# Nanobody design against a DUF4258 domain-containing protein

Target, a DUF4258 domain-containing protein: MDNHYGGVIWTNHALERLRDRGIKQGDAWATWSSPQSSRKGNSGSWVYYRVYGSTRIEVVAKKNEKGEWLILSVWSKPVYENEKGRESFWKSIFKKLFF

Starting nanobody, numbered sequentially: QVQLVESGGGLVQPGGSLRLSCVASGFTYDSSYSYATGWFRQAPGKEREGLSRIDDDDNPYTSYSDSVKGRFTISRDNAKNTVYLQMNSLKPEDTAVYYCARVRFDYETLTPYDYWGQGTQVTVSS

In silico complex, binder last:
């Protein structure tokens, strides 16, 4: 994984997230370059996101003062086709927090 | 600041019904998280019991404990930031303080954060 990839700059934190979350750098780049939608992030950043089958990838990006794009962070969230997957997820979270 | 406030408790005869409300104030839905709300109860001298939960999906997942399944129904009204617990066929054993709790799950950090209400008393007695 490269700190310069697809014409944008990747922070060390973003590269660590790709590794820790098992996200391919090319998929994160495609999410930034061709997102399905975006939302405002922290400190002038934007969150770009796109669904790939059962996974939604989210990419945090911001322009620096030189006008270069920085990829600051990356994560994924599951997209469940039915309630069984969501049931398992929330059952685990509630058990860990409350029981 | 987010606060959950339960209401709708009180004294009711066996076989009666109550509807509890859990209103979230200061809450703004943020699509960067996932949310779920649960109802719990605790009677004197007993451990806290989970009763029901509902998630934030447009087609919500709901679940119920065996002790209340078929008698209690969880629902929500997003326009009012409110989650309800409809309690039917109430029994003396349902006497407890009822609480709602909401979980916010952050996918960047993979951590949950929870919010609790202060509780509302339900008493089922002749």
């Amino acid at each position: 994984m490269d700190n310069h990839y697809g014409g944008v700059i990747w922070t060390n934190h973003a590269l660590e997230r790709l590794r820790d979350r098992g996200i391919k750098q090319g998929d994160a780049w495609a999410t930034w370059s061709s997102p399905q939608s975006s939302r405002k992030g922290n400190s002038g950043s934007w969150v770009y996101y796109r669904v790939y089958g059962s996974t939604r990838i989210e990419v945090v990006a911001k322009k620096n003062e030189k006008g270069e794009w920085l990829i600051l962070s990356v994560w994924s969230k599951p997209v469940y086709e039915n309630e069984k997957g969501r049931e398992s997820f929330w059952k685990s979270i509630f058990k860990k927090l409350f029981f | 600041q987010v606060q959950l406030v339960e209401s709708g408790g009180g004294l009711v005869q066996p076989g009666g019904s109550l509807r509890l409300s859990c209103v979230a104030s200061g809450f703004t839905y943020d699509s960067s998280y996932s949310y779920a709300t649960g109802w719990f109860r605790q009677a004197p001298g007993k451990e806290r019991e989970g009763l029901s939960r509902i998630d934030d999906d447009d087609n919500p997942y709901t679940s119920y404990s065996d002790s209340v399944k078929g008698r209690f129904t969880i629902s929500r009204d997003n326009a009012k930031n409110t989650v309800y617990l409809q309690m039917n066929s109430l029994k003396p054993e349902d006497t407890a303080v009822y609480y709602c709790a909401r979980v916010r799950f952050d996918y960047e950090t993979l951590t949950p954060y929870d919010y609790w209400g202060q509780g509302t008393q339900v008493t089922v007695s002749s």

All structures and binding changes below were predicted by computation, not measured.

## Trial 1: S31I

The CDR1 replacement S31I was predicted to weaken binding. Isoleucine traded serine's backbone hydrogen bond to target K77 for one to R39 and lay against G41, V47, V60 and W75. The added nonpolar contact apparently did not repay the rearrangement, and the starting design remained the parent sequence.

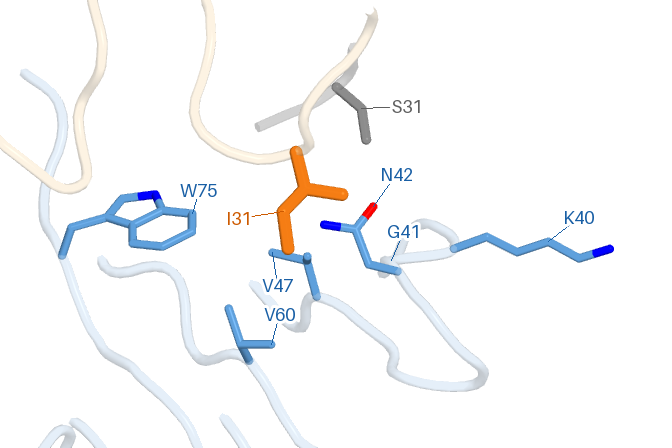
S31I near target G41, V47, V60 and W75, with the old binder overlaid on the new pose (old side chain gray, new orange, target blue). Each close-up shows one of several predicted models, with close polar atoms joined by dashes; the text counts only contacts that most of the models share.

## Trial 2: S31W, R53V, T109A

Combining S31W, R53V (CDR2) and T109A (CDR3) ranked worse. W31 also exchanged target K77 for R39, while V53 touched target F98 instead of K91 and F94. Position 109 stayed peripheral. Either of the first two changes could have been costly, but neither was isolated.

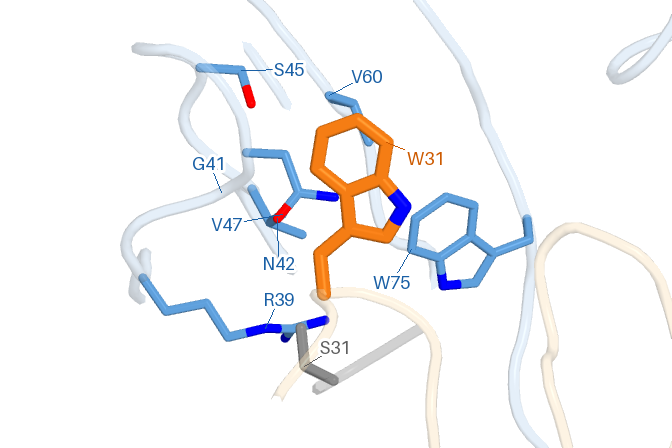
S31W near target R39, N42, V47 and W75, with the old binder overlaid on the new pose.

## Trial 3: Y107F

With Y107F in CDR3, the modelled interaction got weaker. Phenylalanine kept the backbone hydrogen bond to target R21 and the packing against W75, K77 and P78, and added F89. These contacts did not explain the cost of removing the hydroxyl.

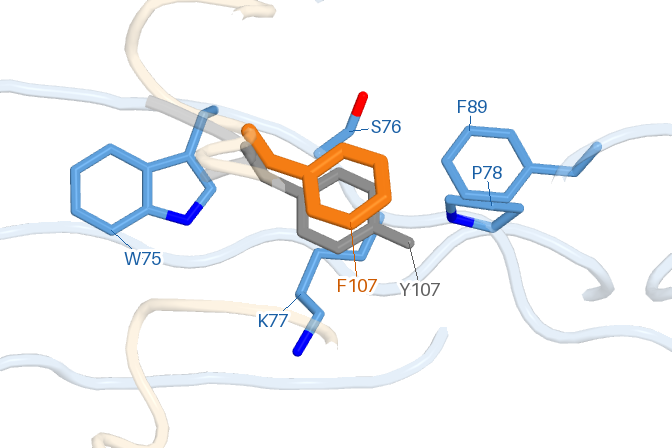
Y107F beside target W75, K77, P78 and F89.

## Trial 4: D57Q, Y61R, E108Q

D57Q and Y61R in CDR2, with E108Q in CDR3, ranked far worse and gave no reliable pose. In the parent sequence, D57 formed a salt bridge with target R86, Y61 touched target E83 and E87, and E108 hydrogen-bonded to target S73 and R21. Removing negative charge near arginines may have contributed.

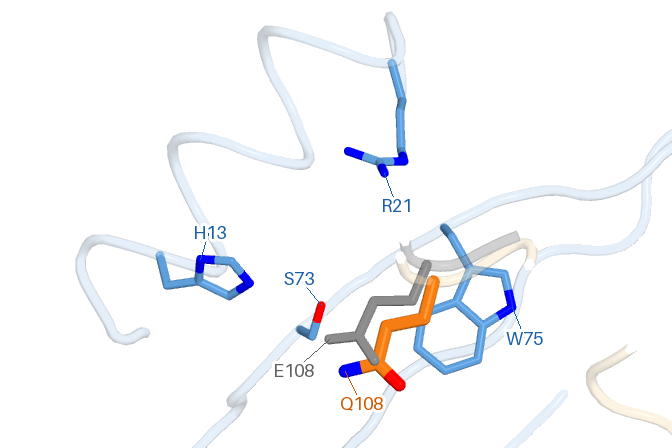
E108Q beside target H13, R21, S73 and W75.

## Trial 5: P60Q, V103W, Y107H

P60Q, V103W and Y107H were predicted to destabilize the complex greatly, leaving its geometry uncertain. P60 had been marginal, but CDR3's V103 had nestled among W90, F94, L97 and F98 on a target helix. Tryptophan may have overfilled that space, while histidine offered target W75 a smaller, more polar ring.

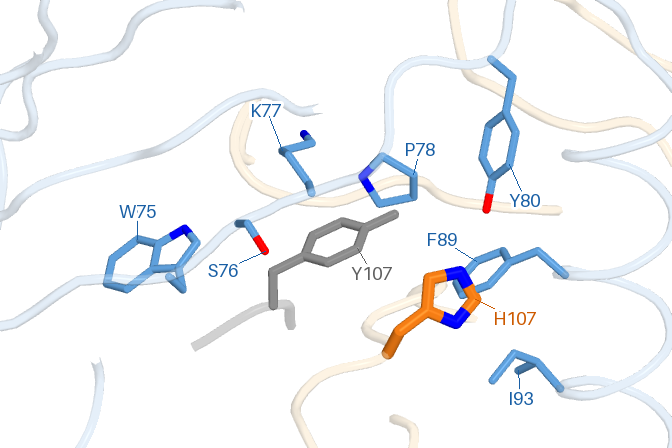
Y107H overlaid on the parent pose, near target W75, K77, P78 and F89.

## Trial 6: S31T

The modelled interface deteriorated with S31T. Threonine, too, bonded through the backbone to target R39 instead of K77, and binder D114 and W116 lost target F98. Even an extra methyl group seemed enough to unsettle this position.

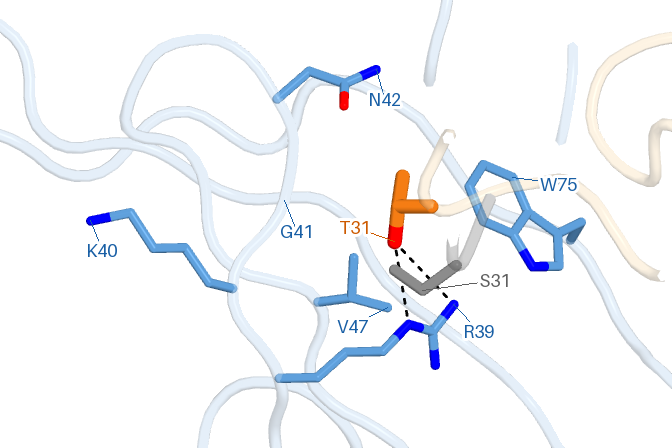
S31T near target R39, G41 and V47, with the old binder overlaid on the new pose.

## Trial 7: S34G, N59R, E108R

Together, S34G, N59R and E108R ranked far worse, and the binder could not be placed reliably. S34 had touched target W90, and N59 had made a backbone hydrogen bond to target R86. The new arginines may have been repelled by target R86 and R21.

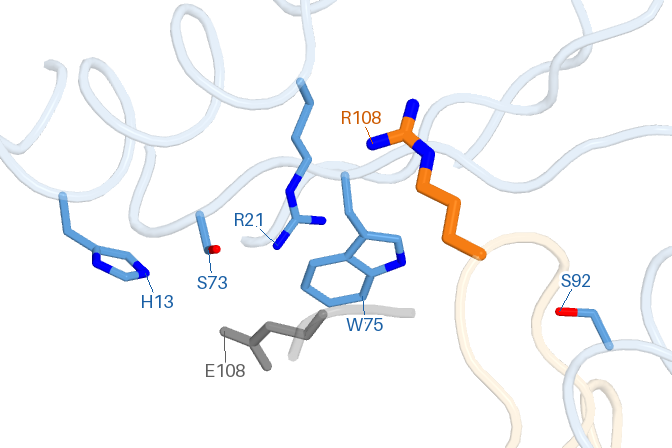
E108R overlaid on the parent pose, near target H13, R21, S73 and W75.

## Trial 8: F105T, Y107W, D114A

The CDR3 replacements F105T, Y107W and D114A were predicted to weaken binding sharply. No dependable pose emerged. F105 had covered target F89 and I93, and D114 had touched target F98, so shrinking both plausibly cost packing. The effect of Y107W could not be separated.

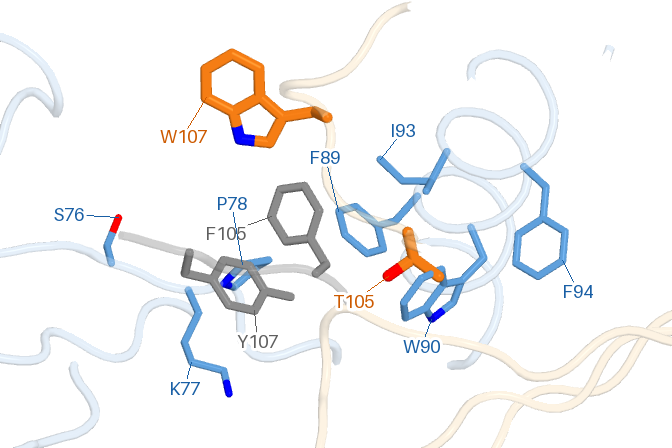
Y107W and F105T overlaid on the parent pose, near target K77, P78, F89 and I93.

## Trial 9: S32L, D57N, D58P

With S32L in CDR1 and D57N and D58P in CDR2, the modelled interface improved. S32 had only grazed target R39, whereas leucine rested against W75. N57 still touched target R86 but lost the salt bridge, and position 58 made no steady contact before or after. Leucine's packing or proline's stiffening of the loop may have helped. This variant became the parent sequence.

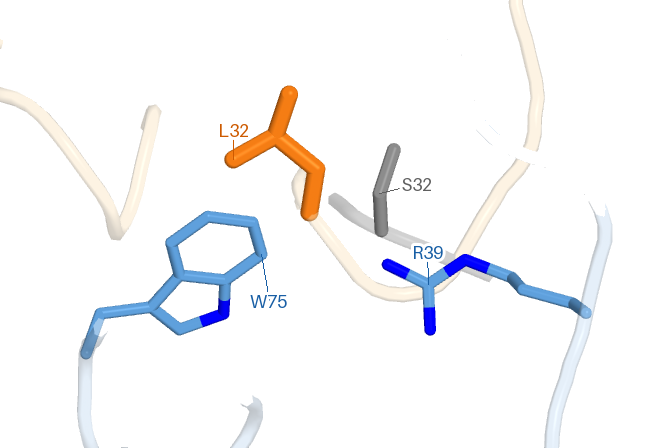
S32L beside target R39 and W75.

## Trial 10: V103A

V103A ranked far worse and left no trustworthy pose. Alanine was probably too short to replace valine's hydrophobic contact with target W90, F94, L97 and F98.

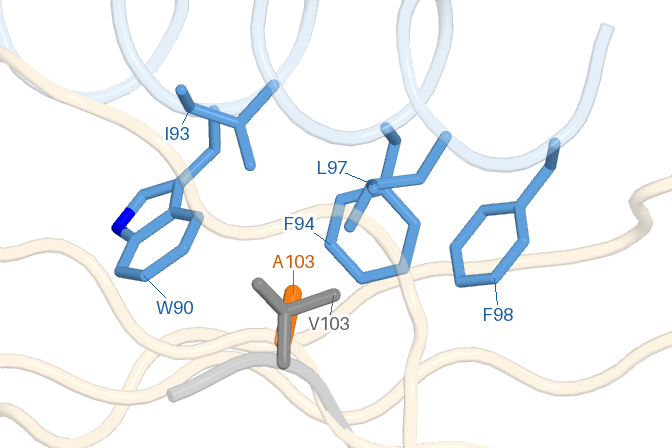
V103A overlaid on the parent pose, near target W90, F94, L97 and F98.

## Trial 11: Y107W

Y107W alone was predicted to strengthen binding. Tryptophan retained the backbone hydrogen bond to target R21 and contact with W75 and K77, while adding P78 and F89. Since phenylalanine had also reached F89, the benefit may have come from the broader ring's fit. Trial 8 had thus included a replacement that was useful in another setting. W107 joined the parent sequence.

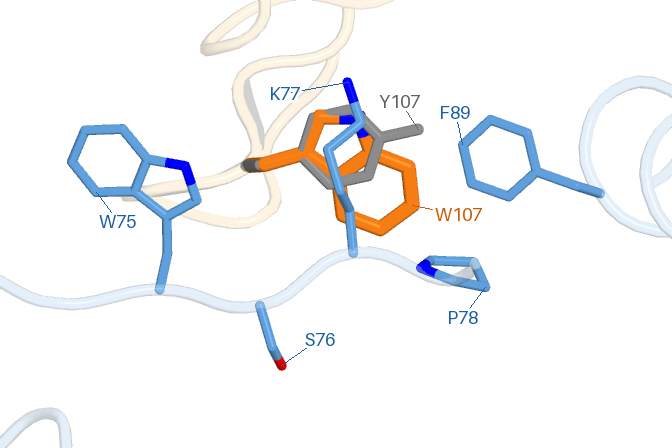
Y107W beside target W75, K77, P78 and F89.

## Trial 12: S31Q, Y33D, A36F

The modelled interaction got much weaker with S31Q, Y33D and A36F in CDR1. By now S31 hydrogen-bonded to target R39, R56 and E58 as well as K77; glutamine held none of these. D33 touched target W75 and F36 added target F98, but the pose shifted, and binder D55 and Y61 lost target W90. Extra bulk may have displaced the loop.

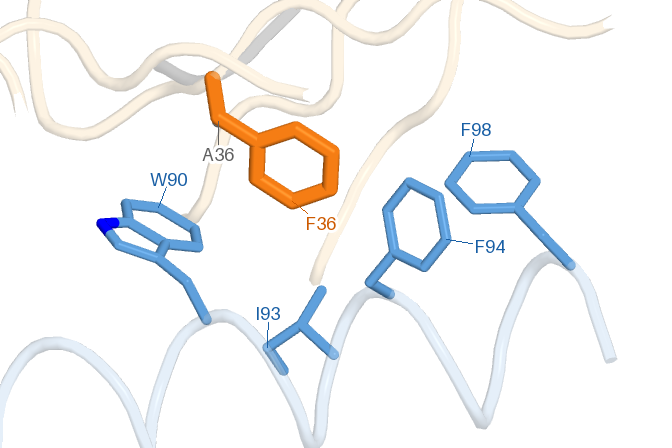
A36F near target W90, F94 and F98, with the old binder overlaid on the new pose.

## Trial 13: E108L

E108L was predicted to destabilize the complex. Leucine kept target R21 and W75 but lost glutamate's hydrogen bonds to H13 and S73 and the backbone bond to R17. Binder W107 also lost target W75. This polar site appeared to need more than packing.

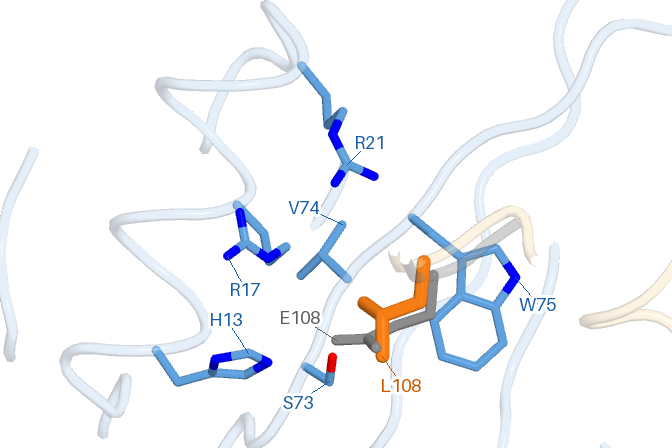
E108L beside target H13, R17, R21, S73 and W75.

## Trial 14: N57D

The reversion N57D ranked better and entered the parent sequence. Aspartate restored the salt bridge to target R86, while binder D55 and N59 gained hydrogen bonds to target W90 and E83, respectively. The similar size of the two side chains pointed to charge, suggesting that trial 9 had improved despite D57N.

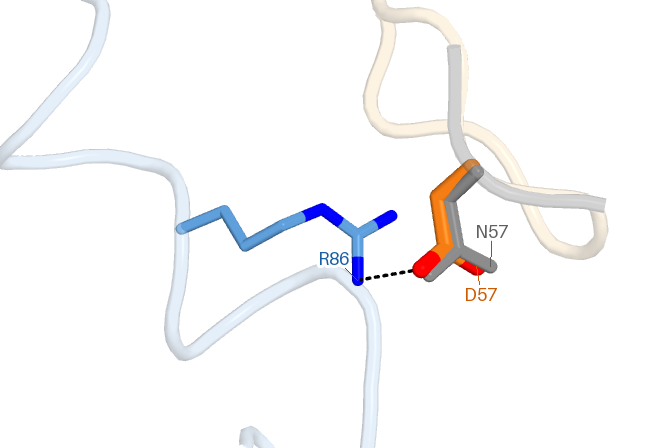
N57D beside target R86.

## Trial 15: S34I

The modelled interface deteriorated greatly with S34I. Isoleucine added target F89 to serine's contact with W90, but binder A36 and F40 lost target F94, and binder D30 lost its salt bridge to target R39. The larger side chain probably disturbed how its neighbours sat.

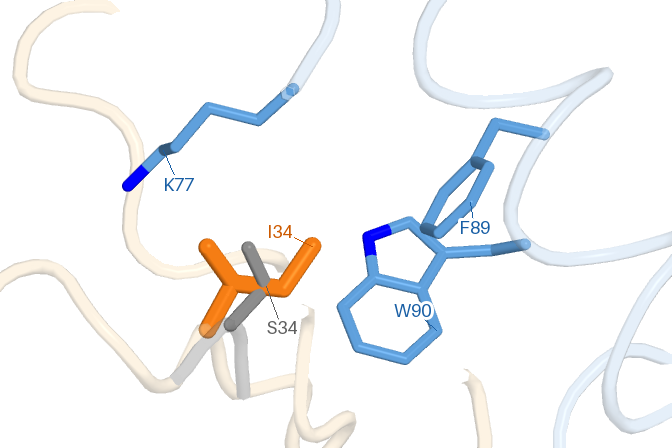
S34I beside target K77, F89 and W90.

## Trial 16: A36I, D55Q, F105D

A36I, D55Q and F105D ranked far worse, with no credible pose. A36 had fitted against target W90 and F94, D55 had paired with target R86, and F105 had covered target F89 and I93. Crowding, a lost salt bridge and charge on a hydrophobic patch were all possible causes.

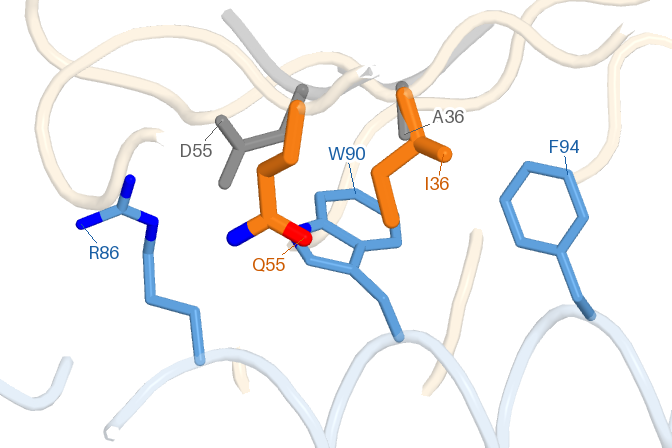
D55Q and A36I overlaid on the parent pose, near target R86, W90 and F94.

## Trial 17: V103L

V103L was predicted to weaken binding substantially. Leucine kept valine's partners and added target I93, but binder D55 and N59 lost hydrogen bonds, and binder E108 lost its salt bridge to target R17. Together with V103A, this suggested a narrow tolerance for size.

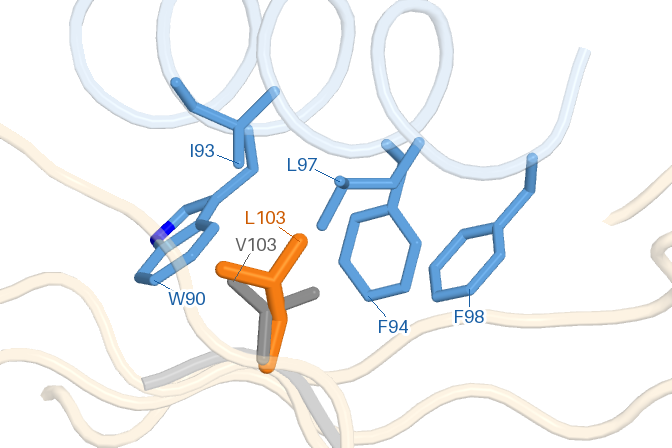
V103L among target W90, I93, F94, L97 and F98.

## Trial 18: S31K

S31K made the modelled interaction much weaker. Serine's hydrogen-bond network disappeared, and lysine only brushed target R39 and K40. A long cation probably suited neither the space nor the nearby positive charges.

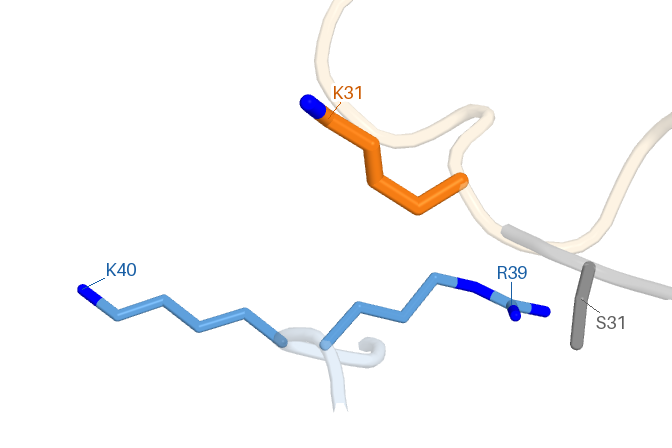
S31K near target R39 and K40, with the old binder overlaid on the new pose.

## Trial 19: S34R

S34R ranked far worse. Arginine kept target W90 and gained F89 and a salt bridge to E81, but binder R53, N59 and Y61 lost interactions with target K91, E83 and W90, respectively. As with isoleucine, local gains seemed to come at the expense of the wider fit.

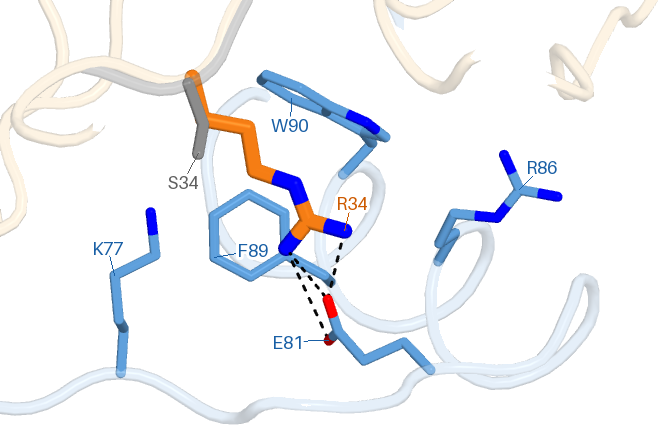
S34R beside target E81, F89 and W90.

## The resulting design

The best design, from trial 14, carried S32L, D58P and Y107W. It ranked far better than the start, and its interface was predicted with confidence.

Final sequence: QVQLVESGGGLVQPGGSLRLSCVASGFTYDSLYSYATGWFRQAPGKEREGLSRIDDDPNPYTSYSDSVKGRFTISRDNAKNTVYLQMNSLKPEDTAVYYCARVRFDWETLTPYDYWGQGTQVTVSS

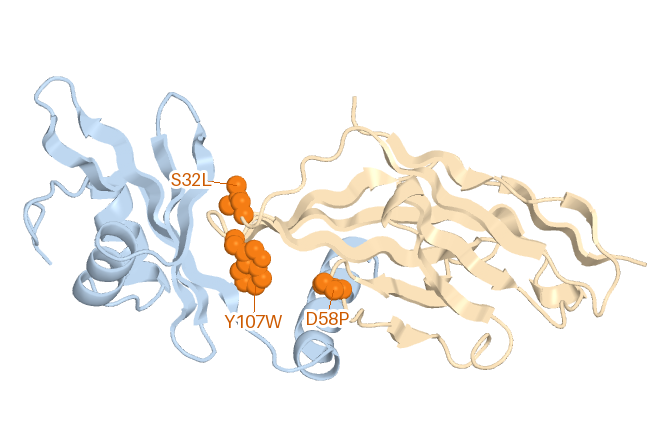
The final complex, with the target pale blue, the binder pale orange and side chains differing from the start as orange spheres.

## What the target wants

Along the target's hydrophobic helix, from F89 to F98, the predictions favored a closely sized binder surface: valine at 103 and a small serine at 34, supported by A36, F40 and F105, which were never varied alone. Around target W75 they favored tryptophan at binder position 107 and possibly leucine at 32, whose contribution was not separated from that of P58.

The preferred polar residues were binder S31 for target R39, R56, E58 and K77; binder D57, alongside D55, for target R86; and binder E108 for target H13, R17 and S73. The predictions argued against enlarging positions 31 or 34, resizing 103, or removing the acids at 57 and 108, even where the replacement offered new contacts.